A binder for this plasmid mobilization protein from Holdemanella faces a mixed chemical problem. The site is a helical surface where acidic side chains and a lysine lie among hydrophobic ones, so covering the nonpolar patches also means accommodating the charges beside them.

Target sequence: MNKDKFIAFRVSNTEYEAIKNKSKELGFKNVSLYARKKMLTDKDEYLYNVDRILNLYSHLAQLEMEFETIKNEAGLSEHEILNYEKEFVNIENQLDEIK

Starting nanobody sequence: EVQLVESGGGVVQPGGSLRLSCAASGFGGGKRSIYWYRQAAGIERELIARIYGPGVTDYVDSVKGRFTISRDNSENTMYLQMNSLRAEDTGLYYCAKRQISSETGELVIIWGQGTLVTVSS

All structures and binding effects here are computed, and would need experiments to confirm them. Each step mutates the reference, meaning the best design so far, and is compared with it. Mutations are always in the binder, and numbering is sequential along each chain rather than by an antibody scheme.

## Step 1

Problem: In CDR3, Arg98 forms salt bridges with target Glu64 and Glu68 and rests on Val89, while binder Glu106 grazes target Lys86. Would I regret ordering p.Arg98Lys/p.Glu106Ser?

Solution: No, predicted binding improves, and this becomes the reference. Lys98 pairs with target Glu85, and Ser106 has no lasting contact. The new pairing or the removal of an acid near an acidic target may help, but their effects cannot be separated.

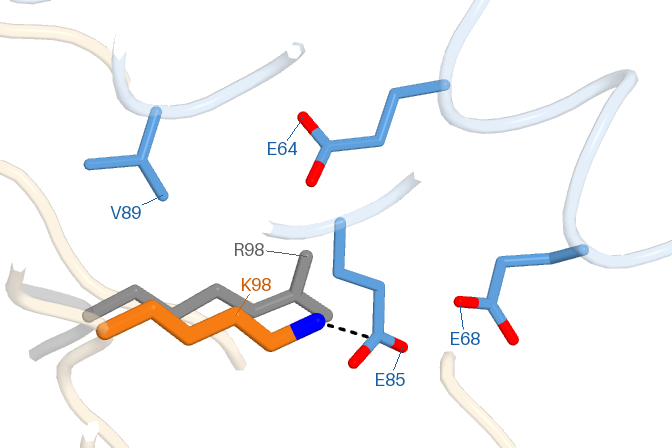
The p.Arg98Lys site, old side chain gray and new orange, with target Glu64, Glu68, Glu85 and Val89 in blue. The close-ups each come from a single predicted structure, whose polar contacts are dashed; only those that persist from model to model count as bonds in the text.

## Step 2

Problem: Val56 in CDR2 lies against target Tyr57 and Ser58. Does p.Val56Tyr reduce affinity?

Solution: Yes, computed affinity decreases, so valine stays. Tyr56 keeps both contacts and adds a hydrogen bond to target Ser58. The contacts do not explain the loss, though the ring may be too bulky here.

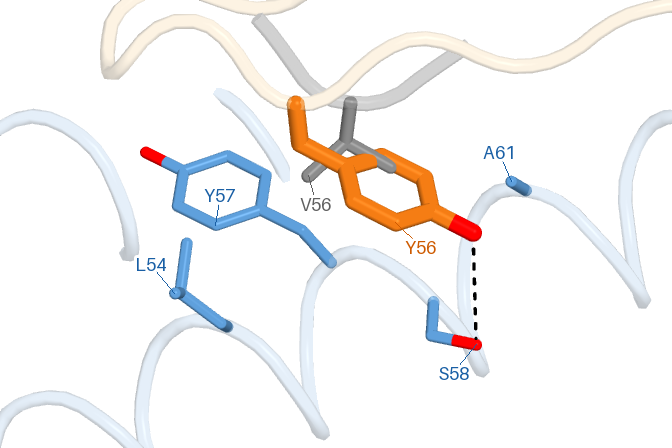
The p.Val56Tyr site with target Leu54, Tyr57, Ser58 and Ala61.

## Step 3

Problem: Tyr52 in CDR2 contacts target Tyr57, Leu60, Ala61 and Glu92, and hydrogen-bonds to Glu64. Is p.Tyr52Phe tolerated without loss of affinity?

Solution: Yes, predicted affinity even improves, and the mutation joins the reference. Phe52 keeps the packing without the hydrogen bond, and binder Arg50 settles against target Glu64. The hydroxyl's bond perhaps fails to repay the cost of shedding water.

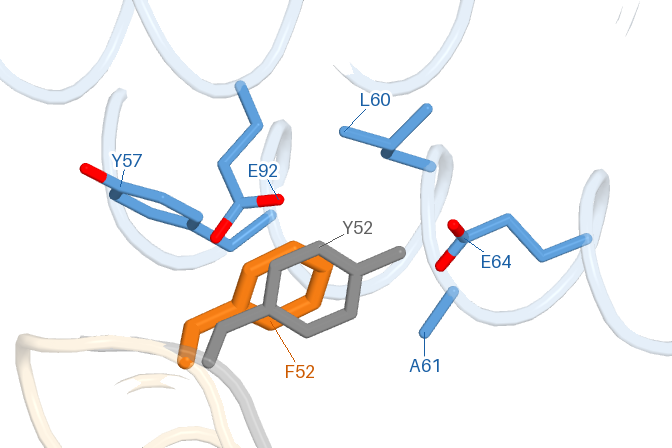
The p.Tyr52Phe site with target Tyr57, Leu60, Ala61, Glu64 and Glu92.

## Step 4

Problem: Phe52 sits among target Tyr57, Leu60, Ala61 and Glu92, while binder Lys98 pairs with target Glu85. Should I worry that p.Phe52Leu/p.Lys98Asp might wreck binding?

Solution: Yes, binding is predicted to worsen greatly, and the reference stands. No reliable bound arrangement emerges. Losing the ring and placing an acid near target glutamates could both contribute.

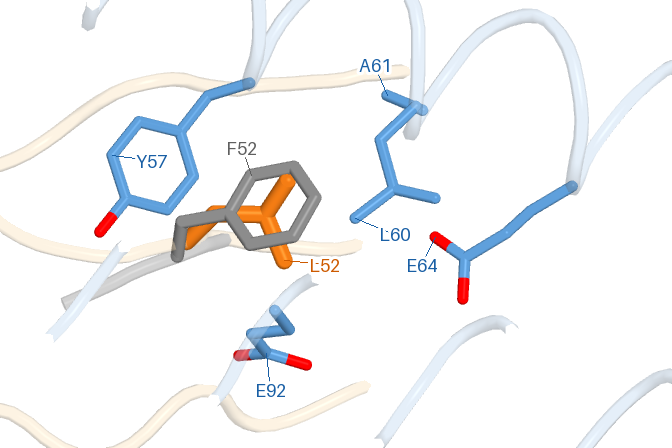
The p.Phe52Leu mutation laid onto the reference pose, with target Tyr57, Leu60, Ala61 and Glu92.

## Step 5

Problem: Val56 touches target Leu54, Tyr57 and Ser58, and Ile100 in CDR3 touches target Lys86 and Val89. Is p.Val56Gln/p.Ile100Met an order I would regret?

Solution: Probably; modelled binding gets worse, and neither mutation is kept. Gln56 loses target Leu54, while Met100 retains both partners. Either exchange of a branched side chain for a longer, flexible one could loosen the fit.

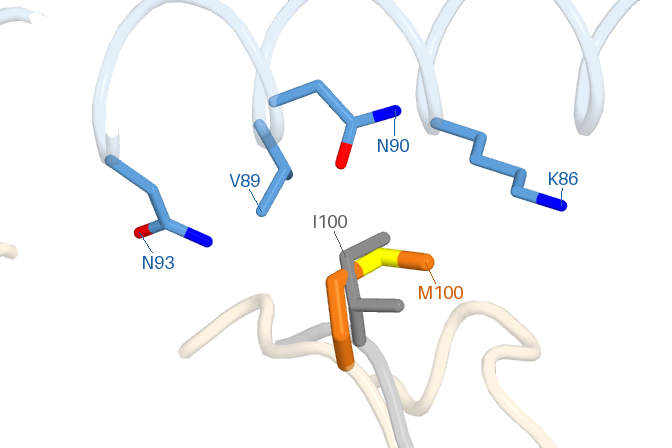
The p.Ile100Met site with target Lys86, Val89, Asn90 and Asn93.

## Step 6

Problem: Leu107 in CDR3 nestles against target Leu82, Glu85, Lys86 and Val89. Does p.Leu107Glu lower affinity?

Solution: Yes, predicted affinity falls sharply, so leucine stays. The binder cannot be placed with confidence. A carboxylate probably suits neither the nonpolar patch nor the charge of target Glu85.

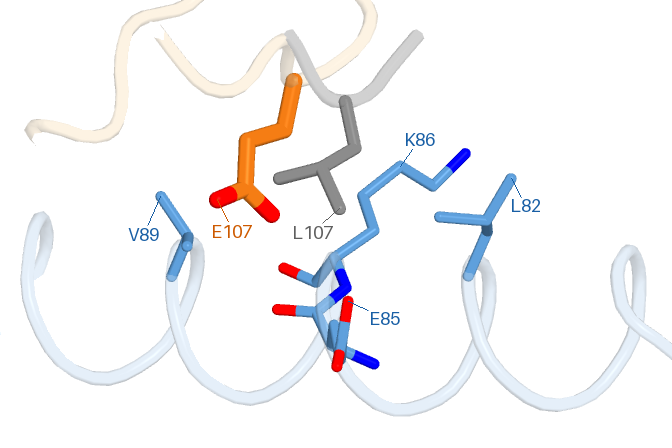
The p.Leu107Glu mutation laid onto the reference pose, with target Leu82, Glu85, Lys86 and Val89.

## Step 7

Problem: Pro54 in CDR2 leans on target Tyr57. Can the binder take p.Pro54Arg without losing affinity?

Solution: Yes, computed affinity is about the same, and the reference is unchanged. Arg54 packs against and hydrogen-bonds to target Tyr57, and also bonds to the target backbone at Leu95, Asp96 and Ile98. Immobilizing and desolvating arginine may cancel those gains.

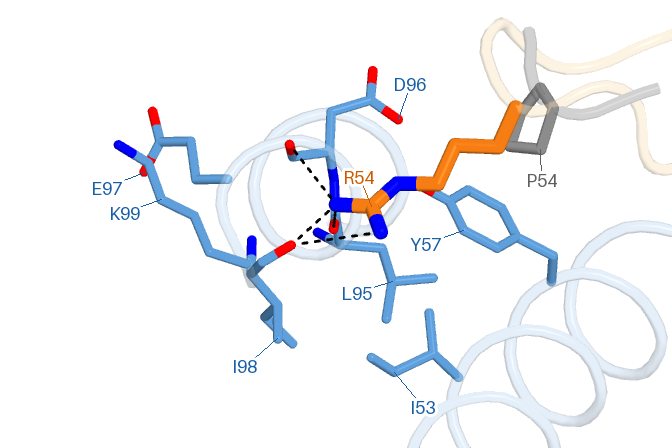
The p.Pro54Arg site with target Tyr57, Leu95, Asp96 and Ile98.

## Step 8

Problem: The Phe52 ring meets target Tyr57, Leu60, Ala61 and Glu92. Should I fear for binding with p.Phe52Arg?

Solution: Yes, binding is expected to be far weaker, so phenylalanine stays. Arg52 touches the first three and forms salt bridges with target Glu64 and Glu92. However, binder Arg50 loses its bridge to target Glu92, and binder Tyr35 its packing against target Glu64. The new charge seems to compete with existing partners in a spot better suited to a nonpolar ring.

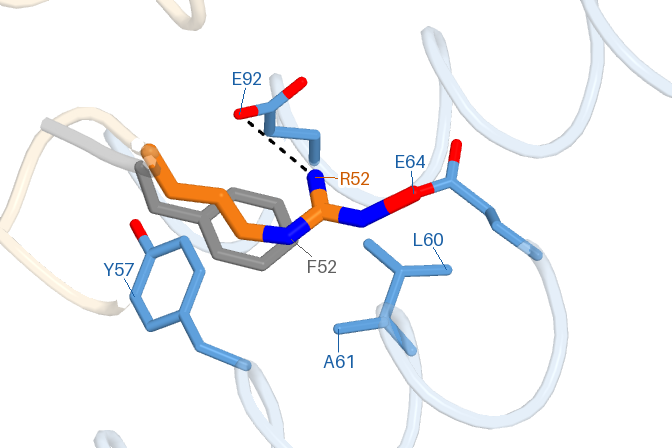
The p.Phe52Arg site with target Tyr57, Leu60, Glu64 and Glu92.

## Step 9

Problem: In CDR3, the Gly105 backbone hydrogen-bonds to target Lys86, while binder Ser106 has no stable partner. Would I regret choosing p.Gly105Asp/p.Ser106Asp?

Solution: Not really; predicted binding is essentially unchanged, and the reference stands. Asp105 keeps the backbone bond and adds a salt bridge to target Lys86, while Asp106 stays unengaged. Competition from water may leave that bridge worth little.

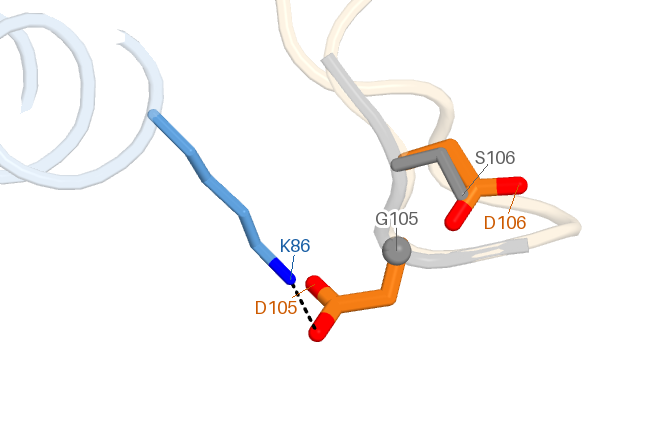
The p.Gly105Asp/p.Ser106Asp sites with target Lys86.

## Step 10

Problem: Val56 spans target Leu54, Tyr57 and Ser58. Does p.Val56His weaken affinity?

Solution: Yes, modelled affinity drops steeply, and valine remains. His56 keeps only target Ser58. Nearby, binder Arg50 trades its bridge to target Glu92 for contacts with target Ala61, which binder Asp58 releases, and binder Lys98 gains a bridge to target Glu64. As with tyrosine, a ring seems to fit less well than compact valine.

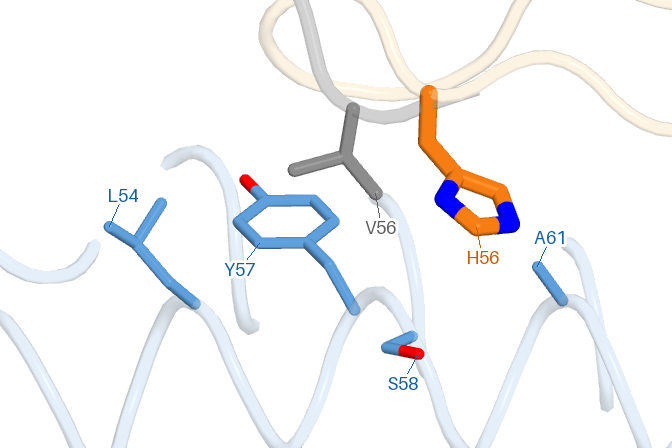
The p.Val56His site with target Leu54, Tyr57, Ser58 and Ala61.

## Step 11

Problem: Ser33 in CDR1 hydrogen-bonds to target Glu92. Is p.Ser33Val tolerated with affinity intact?

Solution: No, much of the predicted affinity is lost, so serine stays. Val33 presses against target Glu92 without bonding to it, and binder Arg50 loses its bridge to the same residue. That carboxylate is probably left short of polar partners.

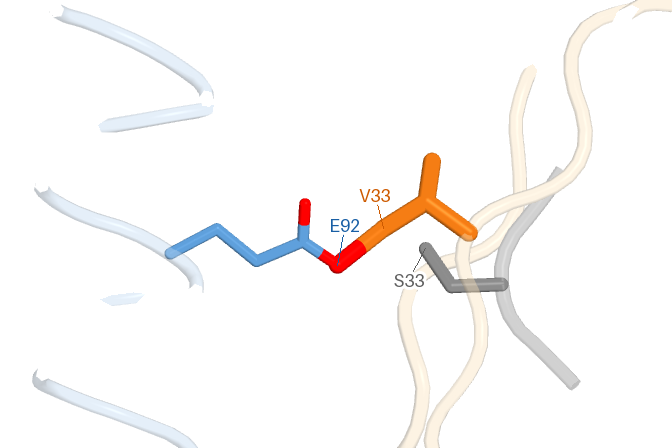
The p.Ser33Val site with target Glu92.

## Step 12

Problem: Ser33 offers target Glu92 a hydrogen bond from a very small residue. Should p.Ser33Asn worry me?

Solution: Yes, binding is predicted to worsen, and the reference holds. Asn33 bonds to target Glu92 and Asp96 and packs against the former, but binder Arg50 loses its packing with target Glu64. Staying polar may explain the milder loss than with valine, while the extra bulk may disturb neighbours.

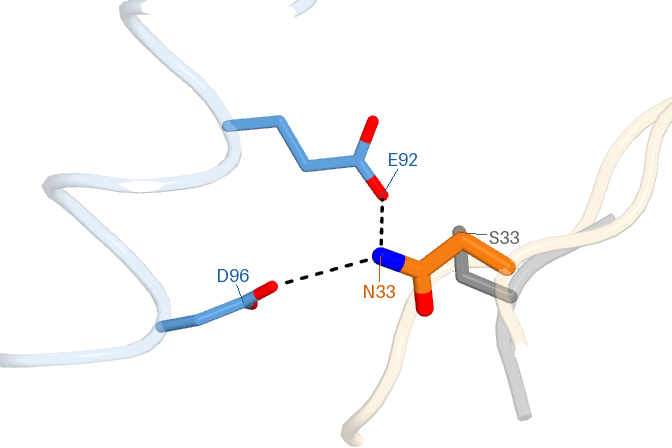
The p.Ser33Asn site with target Glu92 and Asp96.

## Step 13

Problem: Lys31 in CDR1 brushes target Asp96, and binder Ile100 rests on target Lys86 and Val89. Would I be sorry to order p.Lys31Arg/p.Ile100Asn?

Solution: Probably; computed binding is far worse, and both are dropped. Arg31 finds no steady partner, and Asn100 exchanges its packing for a hydrogen bond to target Asn90. Binder Ser33 and Lys98 gain polar contacts, while binder Arg50 loses packing with target Glu64. Lost hydrophobic contact is a plausible cause, but neither mutation is tested alone.

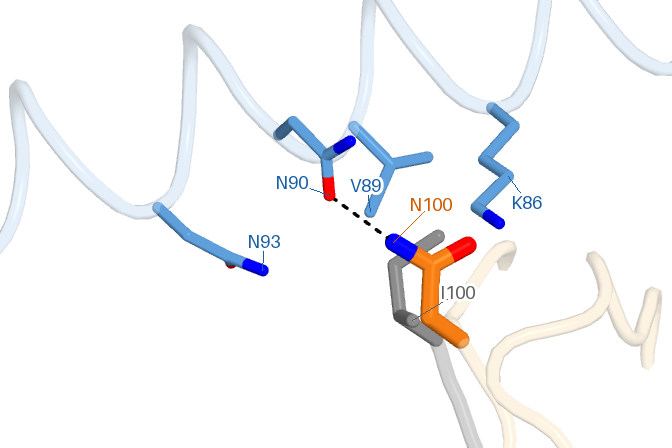
The p.Ile100Asn site with target Lys86, Val89 and Asn90.

## Step 14

Problem: Phe52 covers target Tyr57, Leu60, Ala61 and Glu92, and binder Pro54 shares that tyrosine. Does p.Phe52Gln/p.Pro54Arg reduce affinity?

Solution: Yes, predicted affinity decreases greatly, and the reference stands. Gln52 reaches only target Tyr57, touching it and bonding to its backbone. Arg54 engages target Tyr57 and the Ile98 backbone. Since p.Pro54Arg alone is about neutral, replacing the ring is the likelier cause.

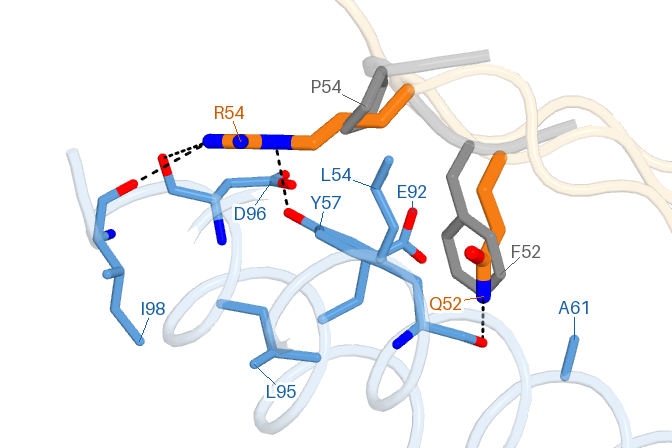
The p.Phe52Gln/p.Pro54Arg sites with target Tyr57, Ala61, Glu92 and Ile98.

## Step 15

Problem: Gly105 bonds through its backbone to target Lys86, and binder Leu107 contacts target Leu82, Glu85, Lys86 and Val89. Is p.Gly105Ala/p.Leu107Trp tolerated?

Solution: No, the modelled loss of affinity is large, and neither is kept. There is no trustworthy pose to inspect. Tryptophan may be too big for the patch, although an effect of alanine on the loop cannot be excluded.

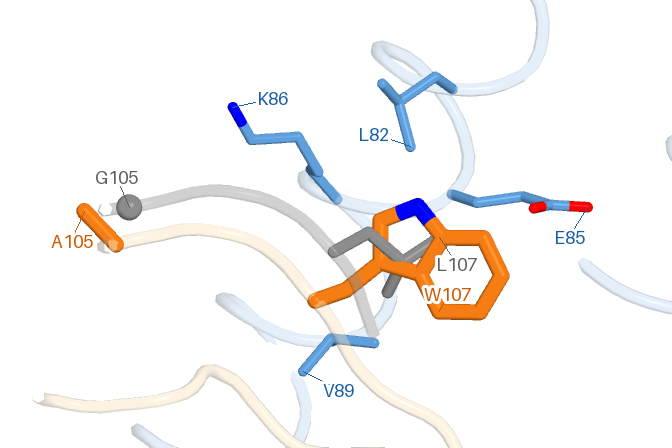
The p.Gly105Ala/p.Leu107Trp mutations laid onto the reference pose, with target Leu82, Glu85, Lys86 and Val89.

## Step 16

Problem: Phe52 fills the space between target Tyr57, Leu60, Ala61 and Glu92. Should I worry about p.Phe52Ser?

Solution: Yes, binding is expected to weaken, so phenylalanine stays. Ser52 touches only target Tyr57, and binder Arg50 and Asp58 lose contacts with target Glu92 and Ala61, respectively. Binder Arg32 now reaches target Asn93 and Asp96, which may partly offset the missing ring.

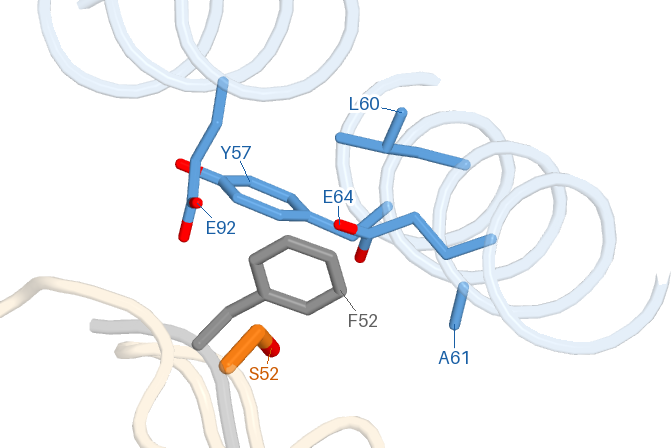
The p.Phe52Ser site with target Tyr57, Leu60, Ala61 and Glu92.

## Step 17

Problem: Asp58 in CDR2 lies against target Ala61 and Met65. Does p.Asp58Gly cost affinity?

Solution: No, predicted affinity increases, and this becomes the reference. Gly58 only skims those residues, while binder framework residue Val60 gains contact with target Met65. Removing a charge from a nonpolar patch on an acidic target probably lets the surfaces settle together.

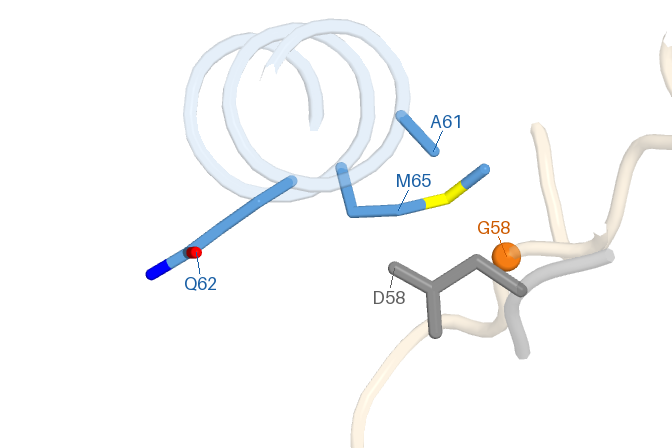
The p.Asp58Gly site with target Ala61, Gln62 and Met65.

## The resulting design

The best design overall carries p.Tyr52Phe/p.Asp58Gly/p.Arg98Lys/p.Glu106Ser. It is predicted to bind far better than the start, with a confidently modelled interface.

Final sequence: EVQLVESGGGVVQPGGSLRLSCAASGFGGGKRSIYWYRQAAGIERELIARIFGPGVTGYVDSVKGRFTISRDNSENTMYLQMNSLRAEDTGLYYCAKKQISSETGSLVIIWGQGTLVTVSS

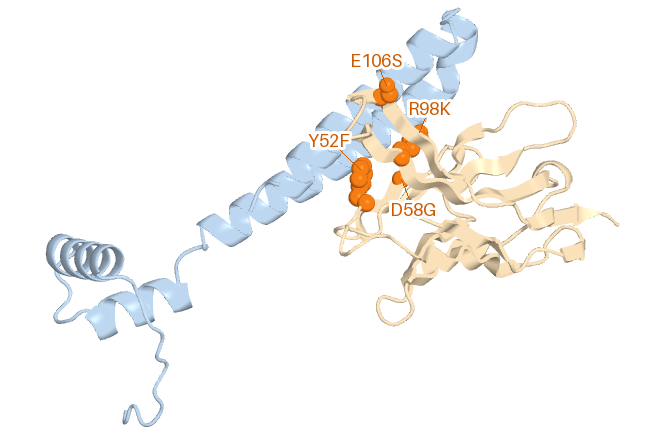
The whole final complex, target pale blue and binder pale orange, with side chains that differ from the start as orange spheres.

## What this target wants

The predictions favor two hydrophobic anchors. In CDR2, aromatic Phe52 covers target Tyr57, Leu60 and Ala61, with compact binder Val56 alongside and glycine preferred to aspartate at position 58. In CDR3, aliphatic Ile100 and Leu107 cover the patch around target Lys86 and Val89.

Around these anchors, the favored design gives the target's charges polar partners. Small binder Ser33 bonds to target Glu92, binder Tyr35 to target Glu64, and binder Arg50 bridges both acids. Binder Lys98 pairs with target Glu85, though its predicted benefit is seen only together with Ser106.

The predictions argue against replacing the ring at binder position 52, enlarging 33 or 56, or putting an acid at 107. Positions 54, 105 and 106 accept the charged residues tried without gain. Extra hydrogen bonds and salt bridges do not by themselves improve predicted binding, especially when they displace existing packing or pairings.